# Design review: an antibody Fv against an SRPBCC family protein

Target, an SRPBCC family protein from Pseudomonadota: MNKSAYACLSLLCLPLLSFAHGPTPQKAKESITINAPVAKVWDTVKQFSDIAHWHPDVKQSTGDGKHESGGTRTLTLQNGGQLVEELDFYSDKDHEYSYRLKTENAQAFPVSSYSITVQVLAGDTANNSTVLMKSRFYRGDTSNTPPANLTDEAAVNAMVSFFKNGLTGLKGTVEK

Starting Fv, numbered sequentially along each chain: VH: QITLKESGPTLVKPTQTLTLTCTVSGFSLTDFEFHWIRQPPGKALEWLGVIQTNGDTDYNAAFMSRLTITKDNSKNQVVLTMNNMDPVDTATYYCARTLELLGEFHYWGQGTLVTVSS VL: DIQMTQSPSSLSASVGDRVTITCKASQDIDDDLAWYQQKPGKAPKLLIYDASKRHTGVPDRFSGSGYGTDFTFTISSLQPEDIATYFCQQDDGLPYTFGQGTKLEIK

This is the structural model for those sequences.
Amino acid sequence: MNKSAYACLSLLCLPLLSFAHGPTPQKAKESITINAPVAKVWDTVKQFSDIAHWHPDVKQSTGDGKHESGGTRTLTLQNGGQLVEELDFYSDKDHEYSYRLKTENAQAFPVSSYSITVQVLAGDTANNSTVLMKSRFYRGDTSNTPPANLTDEAAVNAMVSFFKNGLTGLKGTVEK
Amino acid sequence: QITLKESGPTLVKPTQTLTLTCTVSGFSLTDFEFHWIRQPPGKALEWLGVIQTNGDTDYNAAFMSRLTITKDNSKNQVVLTMNNMDPVDTATYYCARTLELLGEFHYWGQGTLVTVSS
Amino acid sequence: DIQMTQSPSSLSASVGDRVTITCKASQDIDDDLAWYQQKPGKAPKLLIYDASKRHTGVPDRFSGSGYGTDFTFTISSLQPEDIATYFCQQDDGLPYTFGQGTKLEIK
Repeated sequence: MNKSAYACLSLLCLPLLSFAHGPTPQKAKESITINAPVAKVWDTVKQFSDIAHWHPDVKQSTGDGKHESGGTRTLTLQNGGQLVEELDFYSDKDHEYSYRLKTENAQAFPVSSYSITVQVLAGDTANNSTVLMKSRFYRGDTSNTPPANLTDEAAVNAMVSFFKNGLTGLKGTVEK
Repeated sequence: QITLKESGPTLVKPTQTLTLTCTVSGFSLTDFEFHWIRQPPGKALEWLGVIQTNGDTDYNAAFMSRLTITKDNSKNQVVLTMNNMDPVDTATYYCARTLELLGEFHYWGQGTLVTVSS
Repeated sequence: DIQMTQSPSSLSASVGDRVTITCKASQDIDDDLAWYQQKPGKAPKLLIYDASKRHTGVPDRFSGSGYGTDFTFTISSLQPEDIATYFCQQDDGLPYTFGQGTKLEIK
């Protein structure tokens, strides 16, 4: 299998495609229907620093209480690791905010960088809502040969699990 | 206030290397990703590539053999280098930033027209 | 690469008219679509993101809709300052790709 020049002017074209460039960006998008009006769901979700109240993977959350660009929170995950996040956009009118990771902790959460958008949308009736969480992110180890726990797949699985667990927890909290 | 401004030569001869600099202010290069996008006269915009917060890059496959994007965080500068210019590369070149990690472009430089002719 | 096909390529309308522009993606891009306004000699200006969300400071007369492959941009009541080229962009995946634009003129 030694076609060095033909195999991407080297052994394989595959190493060349990933060789000189950064990690491939990843996406996650999850939603849930909650049997409550938008205003009621938003009253819970809008409290940026209070995510531990509804997200079972978050042991503790503290923040500066600012609901605007530059507002911050620190999450302590159930595994004890901490993440620092900062708001880039917050709209009470549109029931939406976006934030990014300020301080990564790949041992706690196998992502090196992310942005997350949370939005509460009207459902198919006035008495239900759709909550959307979506993200763009990079794997925890940005090298071309990441260890198994810090690959693209590990990052996607972690983000999808975090979204699904959070949305399920939010549904349970709001519907009580 | 966030601003982006492209600078560099406006006339380049075929086969020469183009170097454009985007000077940014109002935020840190370590916090956001930066993109280069060009627009040939009368044609659609073409995305060229991105430099990530950590300095890693992703390029449009159509240009990646002759395209390099770098940055200097201490000077607040992002640099586009494009080798072997051809008259078809005549375009207005923009630097741009997204609000979130990858997405739509909320902030654009004014653009600089680069003409490639002998 | 995802191709974005926009129609019409040009359009003339009177002040006060409703204007509609469409954009079709070559594959499902969910709602990962933006609309831009570009005036001659100027950089593009973001109007609509996520197919239907108005960017901060954009007048209410601008709106967007769609999901999947078919998207629509609407100006509900055309104003003289709306003379520009309008184009869509998908941000579902790299490389980002753009529609060829619709040149809008006032009669």

All structures and outcomes here are computed predictions, and none is confirmed by experiment.

## CDR-H1, CDR-H2 and CDR-L2

Trial 1 pairs heavy Q52→W in CDR-H2 with light D50→E in CDR-L2, and predicted affinity decreases sharply. The tryptophan lies against target P23, T24 and P25 but loses glutamine's hydrogen bond to the P23 backbone. The glutamate keeps the charge yet loses the salt bridge to target K134. The pose shifts, and either change could be responsible.

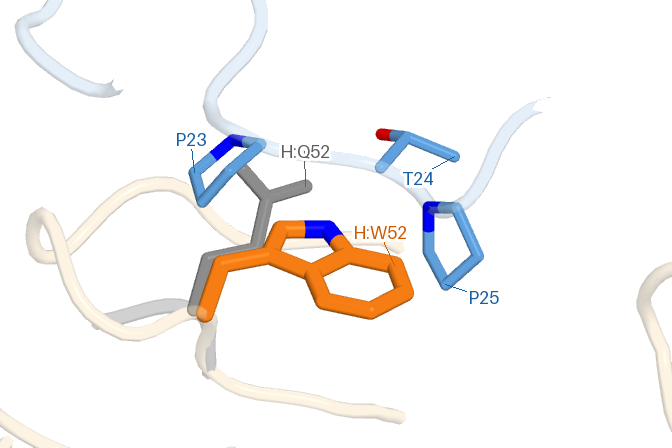
Heavy Q52→W beside target P23, T24 and P25, with the old side chain gray, the new one orange and target residues blue. Only one of the repeated predictions is pictured each time, with dashes for its possible hydrogen bonds; a bond that most other predictions lack is treated as absent in the text.

Trial 2, heavy D31→Q in CDR-H1, scores far below the baseline. The neutral amide gives up a salt bridge to target K102 and only grazes target E86 and R100. The pose shifts and hydrogen bonds from heavy Q52 and E100 disappear, suggesting that this acid anchors the heavy chain.

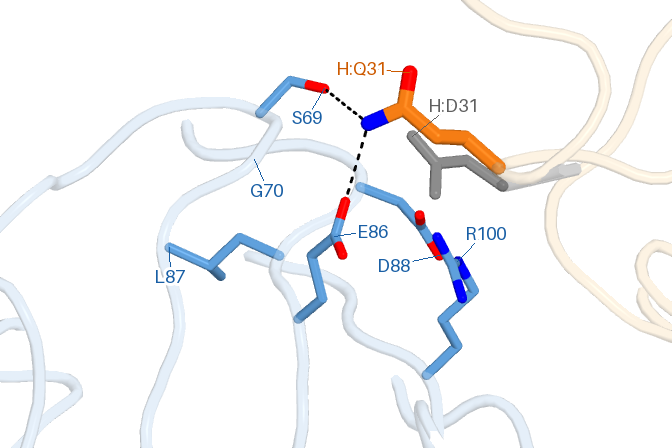
Heavy D31→Q, with target residues including E86, D88 and R100.

## CDR-L3 and the heavy-chain loops

With heavy F34→V and light D91→Y in trial 3, predicted affinity increases. The CDR-L3 tyrosine rests against target R136, replacing a salt bridge, while light D30 and D32 gain salt bridges to target K27 and K134 respectively. Heavy position 34 has no consistent target contact in either form, but an indirect effect remains possible. Both changes enter the baseline.

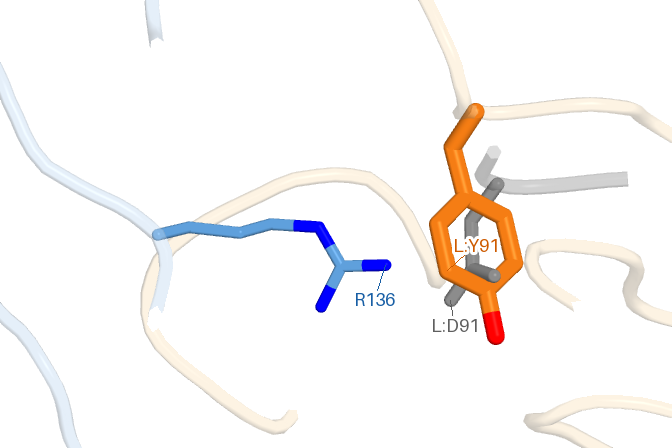
Light D91→Y beside target R136.

Trial 4 makes light D92→I, and the design is less likely to bind, by the model. Isoleucine merely brushes target K27, where aspartate forms a salt bridge, and light D32 loses its bridge to target K134. A hydrocarbon seems a poor partner for this basic patch.

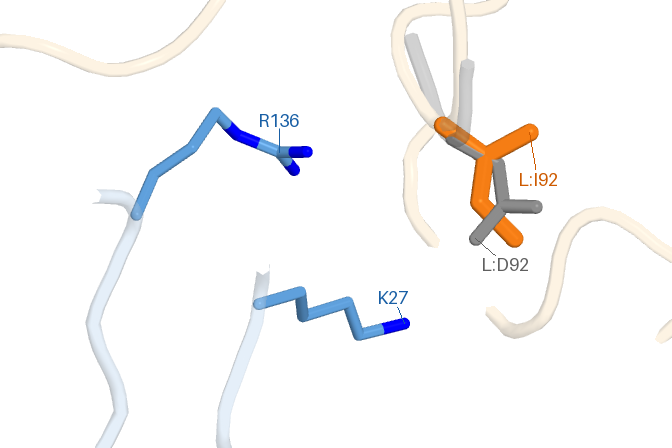
Light D92→I with target K27 and R136.

Trial 5 combines heavy Q52→N and D58→N in CDR-H2 and scores above the baseline. The shorter heavy N52 loses the hydrogen bond to the target P23 backbone. Heavy N58 keeps aspartate's contact with target G22 and adds hydrogen bonds to the backbone of G22 and P23. An amide can donate to backbone carbonyls where a carboxylate cannot, which may explain the gain, though neither change is tested alone. Both are kept.

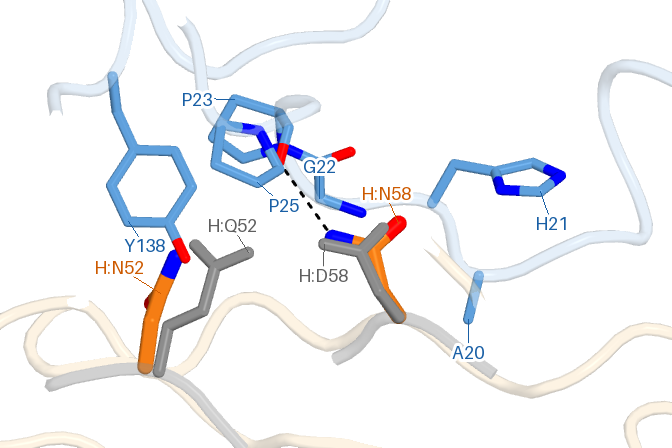
Heavy D58→N and Q52→N near target A20 to P23, P25 and Y138.

## CDR-L1 and CDR-H2

Light I29→E, in trial 6, leaves predicted affinity about the same. Both side chains only skim target K27, so the added charge apparently finds no partner. The baseline keeps isoleucine.

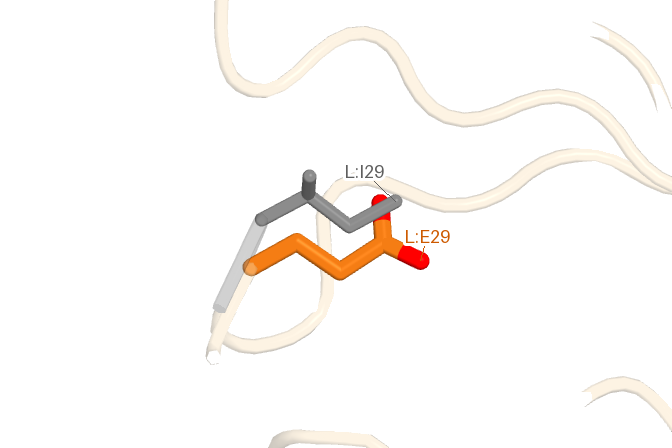
Light I29→E, with no target residue close enough to draw.

Trial 7 introduces heavy Y59→L and light D31→W, and predicted affinity decreases. The leucine loses only a faint contact with target A20. The tryptophan leans on target K29 but gives up salt bridges to K29 and K134, which looks like the costlier loss, although the pairing leaves this open.

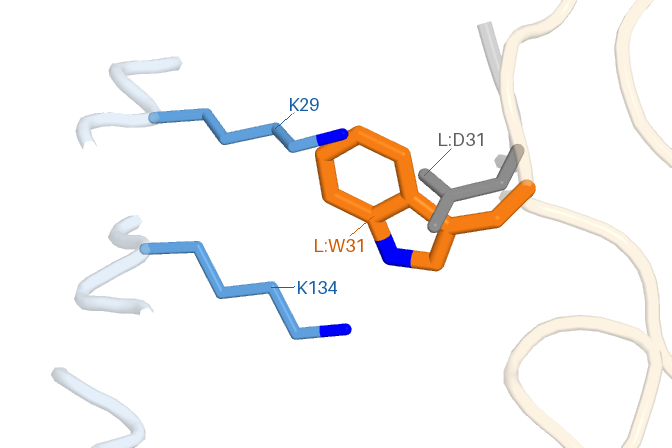
Light D31→W beside target K29 and K134.

In trial 8, heavy D56→G with light D32→N scores below the baseline. Glycine removes a side chain that lies along target G22 and P23 and hydrogen-bonds to target T142. Asparagine still hydrogen-bonds to target R136 but cannot keep the salt bridges to it and K27. The pose shifts, and heavy D31 parts from target K102. Either change may contribute.

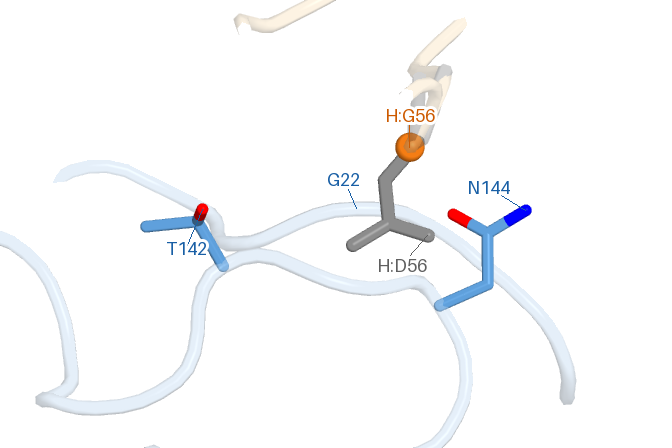
Heavy D56→G with target G22, T142 and N144.

## CDR-H3 and the surrounding loops

Trial 9, heavy L101→Q in CDR-H3, scores level with the baseline. Leucine's packing along target S113, Y114 and S115 gives way to a side-chain hydrogen bond to S115 and a backbone one to target R136. In the shifted pose, new polar contacts seem to offset the lost packing. Leucine stays.

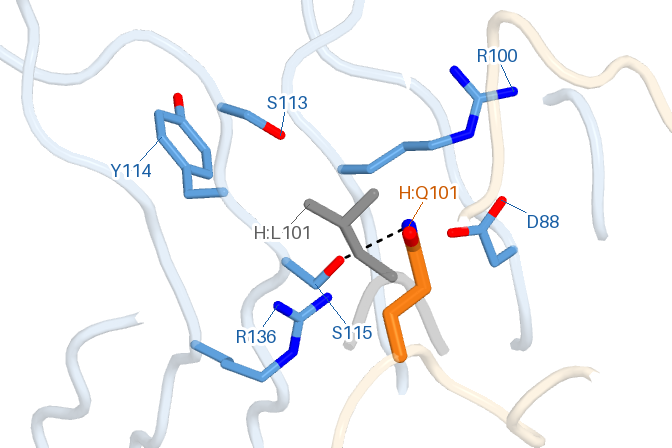
Heavy L101→Q among target residues including S113, Y114, S115 and R136.

Heavy N58→R and light Y91→W make the design in trial 10 less likely to bind, by the model. Arginine lies against target G22 and P23 without asparagine's hydrogen bonds to their backbone. Tryptophan keeps the backbone hydrogen bond to target R136 but loses tyrosine's packing there. Both larger residues give something up, so the cause is unresolved.

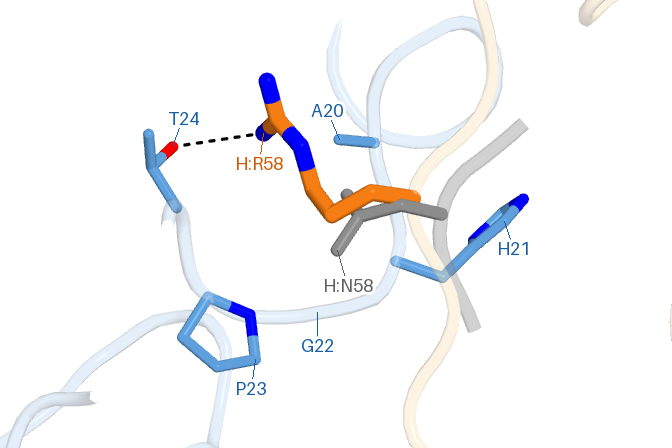
Heavy N58→R along target A20 to T24.

Trial 11 tests light D32→W and D50→Q, and predicted affinity decreases. Salt bridges to target K27, R136 and K134 are replaced by a ring resting on K27 and K134 and an amide that hardly reaches the target. Light D30 also loses its bridge to K27. Packing appears not to make up for charge pairing here.

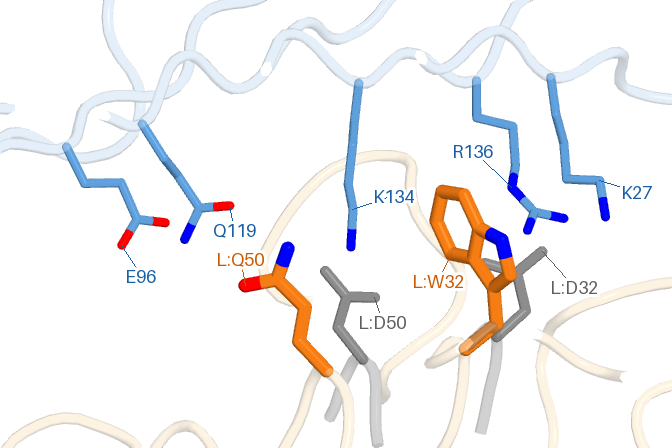
Light D32→W and D50→Q with target K27, E96, Q119, K134 and R136.

With heavy L102→G in trial 12, predicted affinity increases. Leucine's contacts with target P25, R136 and Y138 shrink to a light touch on R136. However, heavy L101 moves from target Y114 and S115 onto R136 and Y138, and heavy N52 also settles against Y138. Glycine may give these residues room to fit, and it joins the baseline.

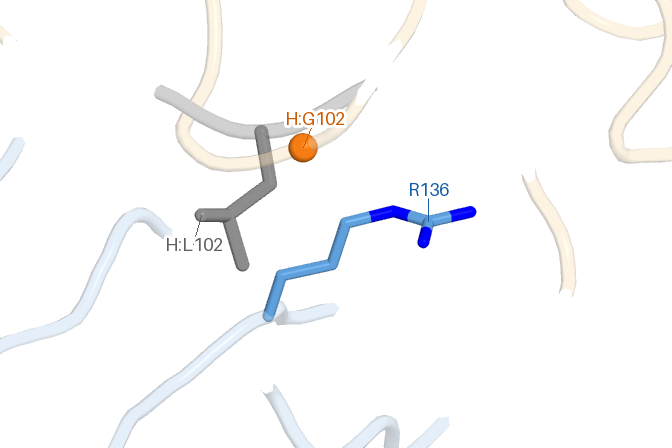
Heavy L102→G beside target R136.

## The heavy chain around target Y138

Trial 13 makes heavy N52→Q, and predicted affinity holds steady. Glutamine keeps the contact with target Y138 and regains the hydrogen bond to the target P23 backbone, to no evident benefit. This hints that heavy N58 matters more in trial 5, though the background now differs. Heavy N52 remains.

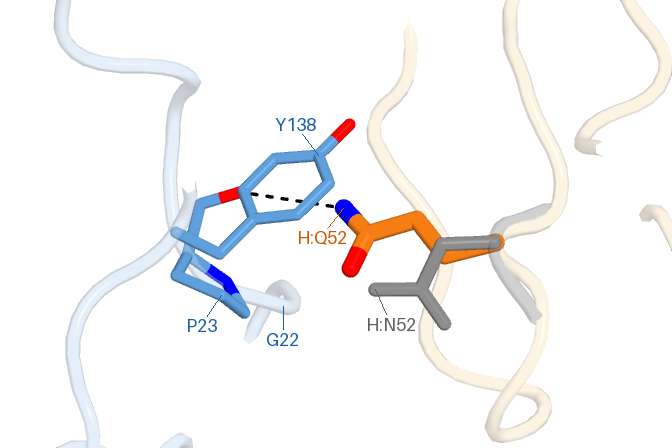
Heavy N52→Q with target G22, P23 and Y138.

Trial 14, heavy D31→E with heavy N52→L, is about as likely to bind as the baseline, by the model. Glutamate keeps the salt bridge to target K102 but loses the one to R100. Leucine reaches target P23 and T142 as well as Y138, while heavy T57 loses its backbone hydrogen bond to target G22. Set beside trial 2, this suggests that charge matters more than length at heavy position 31. Neither change is kept.

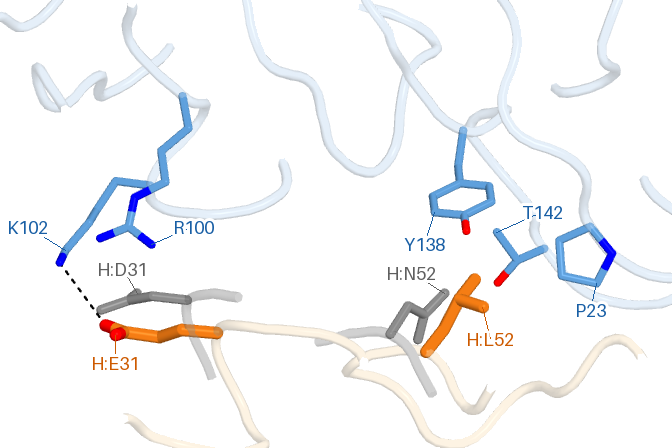
Heavy D31→E and N52→L with target P23, R100, K102, Y138 and T142.

Heavy T30→S and E33→R, in trial 15, score far below the baseline. Heavy position 30 has no lasting target contact either way. Arginine still lies against target Y138 but loses glutamate's hydrogen bond to it. The charge reversal is the likelier cause, given the target's many basic residues at this site, but it is not isolated.

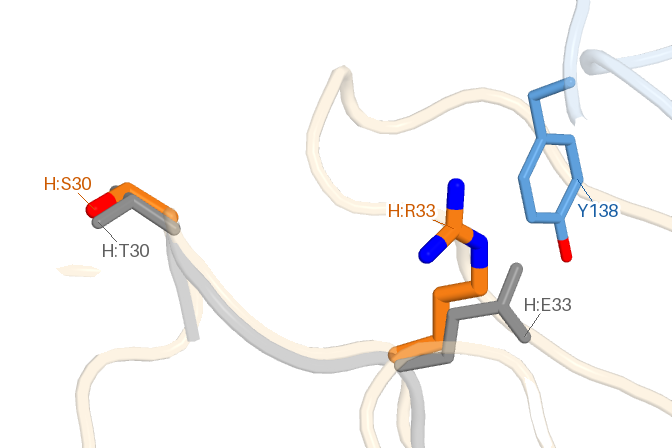
Heavy E33→R and T30→S with target Y138.

## CDR-H3, CDR-H2 and CDR-L3

Trial 16 makes heavy E100→G, and predicted affinity increases. Glycine gives up a hydrogen bond to target T117 and only grazes target D88 and S115. Heavy L99 now meets D88, and heavy L101 regains target Y114 and S115. The loop may sit better, and removing an acid near target D88 and E96 may ease repulsion. The change is carried forward.

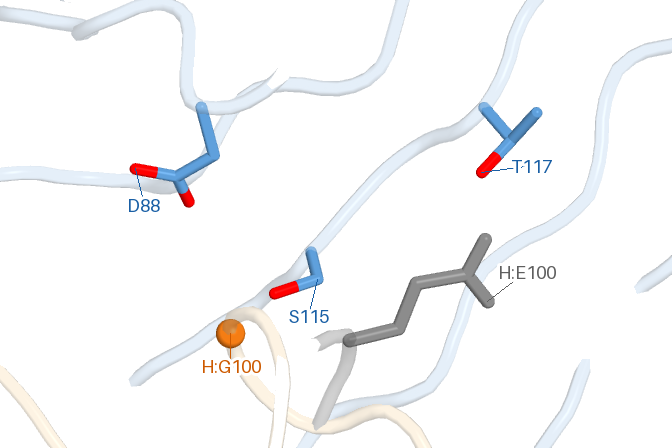
Heavy E100→G with target D88, S115 and T117.

Trial 17 pairs heavy N52→Q with light Y91→K and scores about the same as the baseline. Glutamine keeps the contact with target Y138. Lysine brings a like charge near target R136 but preserves the backbone hydrogen bond to it, which needs no particular side chain and may explain the tolerance. Neither change is adopted.

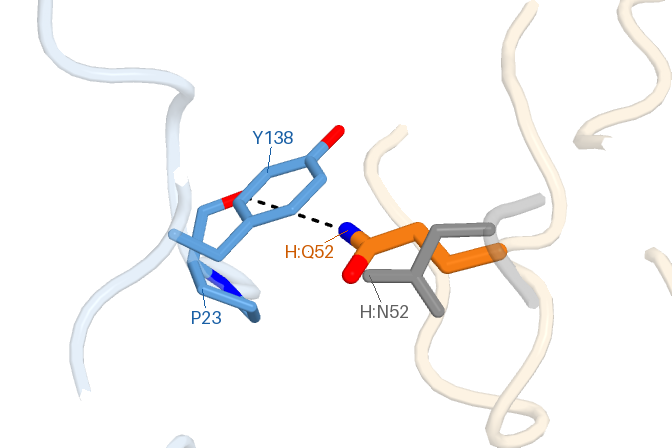
Heavy N52→Q beside target P23 and Y138.

## The whole interface

The best design comes from trial 16 and carries heavy F34→V, Q52→N, D58→N, E100→G and L102→G with light D91→Y. It scores far above the start, and its interface is predicted with confidence.

Its sequence: VH: QITLKESGPTLVKPTQTLTLTCTVSGFSLTDFEVHWIRQPPGKALEWLGVINTNGDTNYNAAFMSRLTITKDNSKNQVVLTMNNMDPVDTATYYCARTLGLGGEFHYWGQGTLVTVSS VL: DIQMTQSPSSLSASVGDRVTITCKASQDIDDDLAWYQQKPGKAPKLLIYDASKRHTGVPDRFSGSGYGTDFTFTISSLQPEDIATYFCQQYDGLPYTFGQGTKLEIK

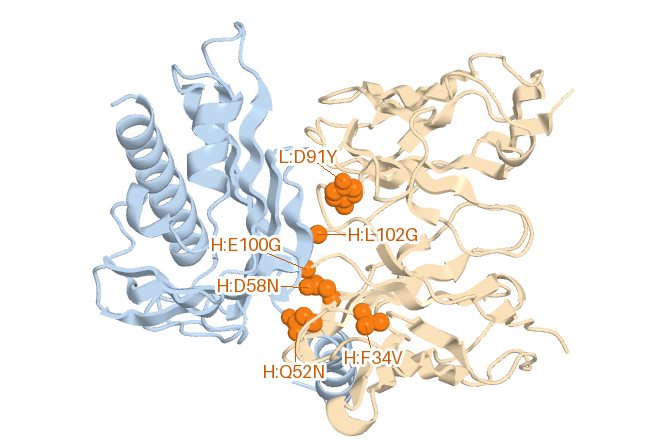
The final complex, with the target pale blue, the binder pale orange and side chains that differ from the start as orange spheres.

The predictions favor acids facing the target's basic residues. Heavy D31 pairs with target R100 and K102, and glutamate appears acceptable there. Light D31, D32, D50 and D92 cover target K27, K29, K134 and R136. Every trial that neutralizes one of these acids scores lower, though only heavy D31 and light D92 are tested alone.

Hydrogen-bonding side chains appear preferred at heavy E33, facing target Y138, heavy D56, facing target T142, and heavy N58, along the target's H21 to P23 loop. In CDR-H3, the model favors glycine on both sides of heavy L101, which then spans target S113 to S115 and R136 to Y138.

There is some latitude at heavy 52 (asparagine, glutamine or leucine) and light 91 (tyrosine or lysine). The predictions argue against trading salt bridges for hydrophobic bulk and, on the evidence of paired changes, against tryptophan at heavy 52 or arginine at heavy 33 and 58.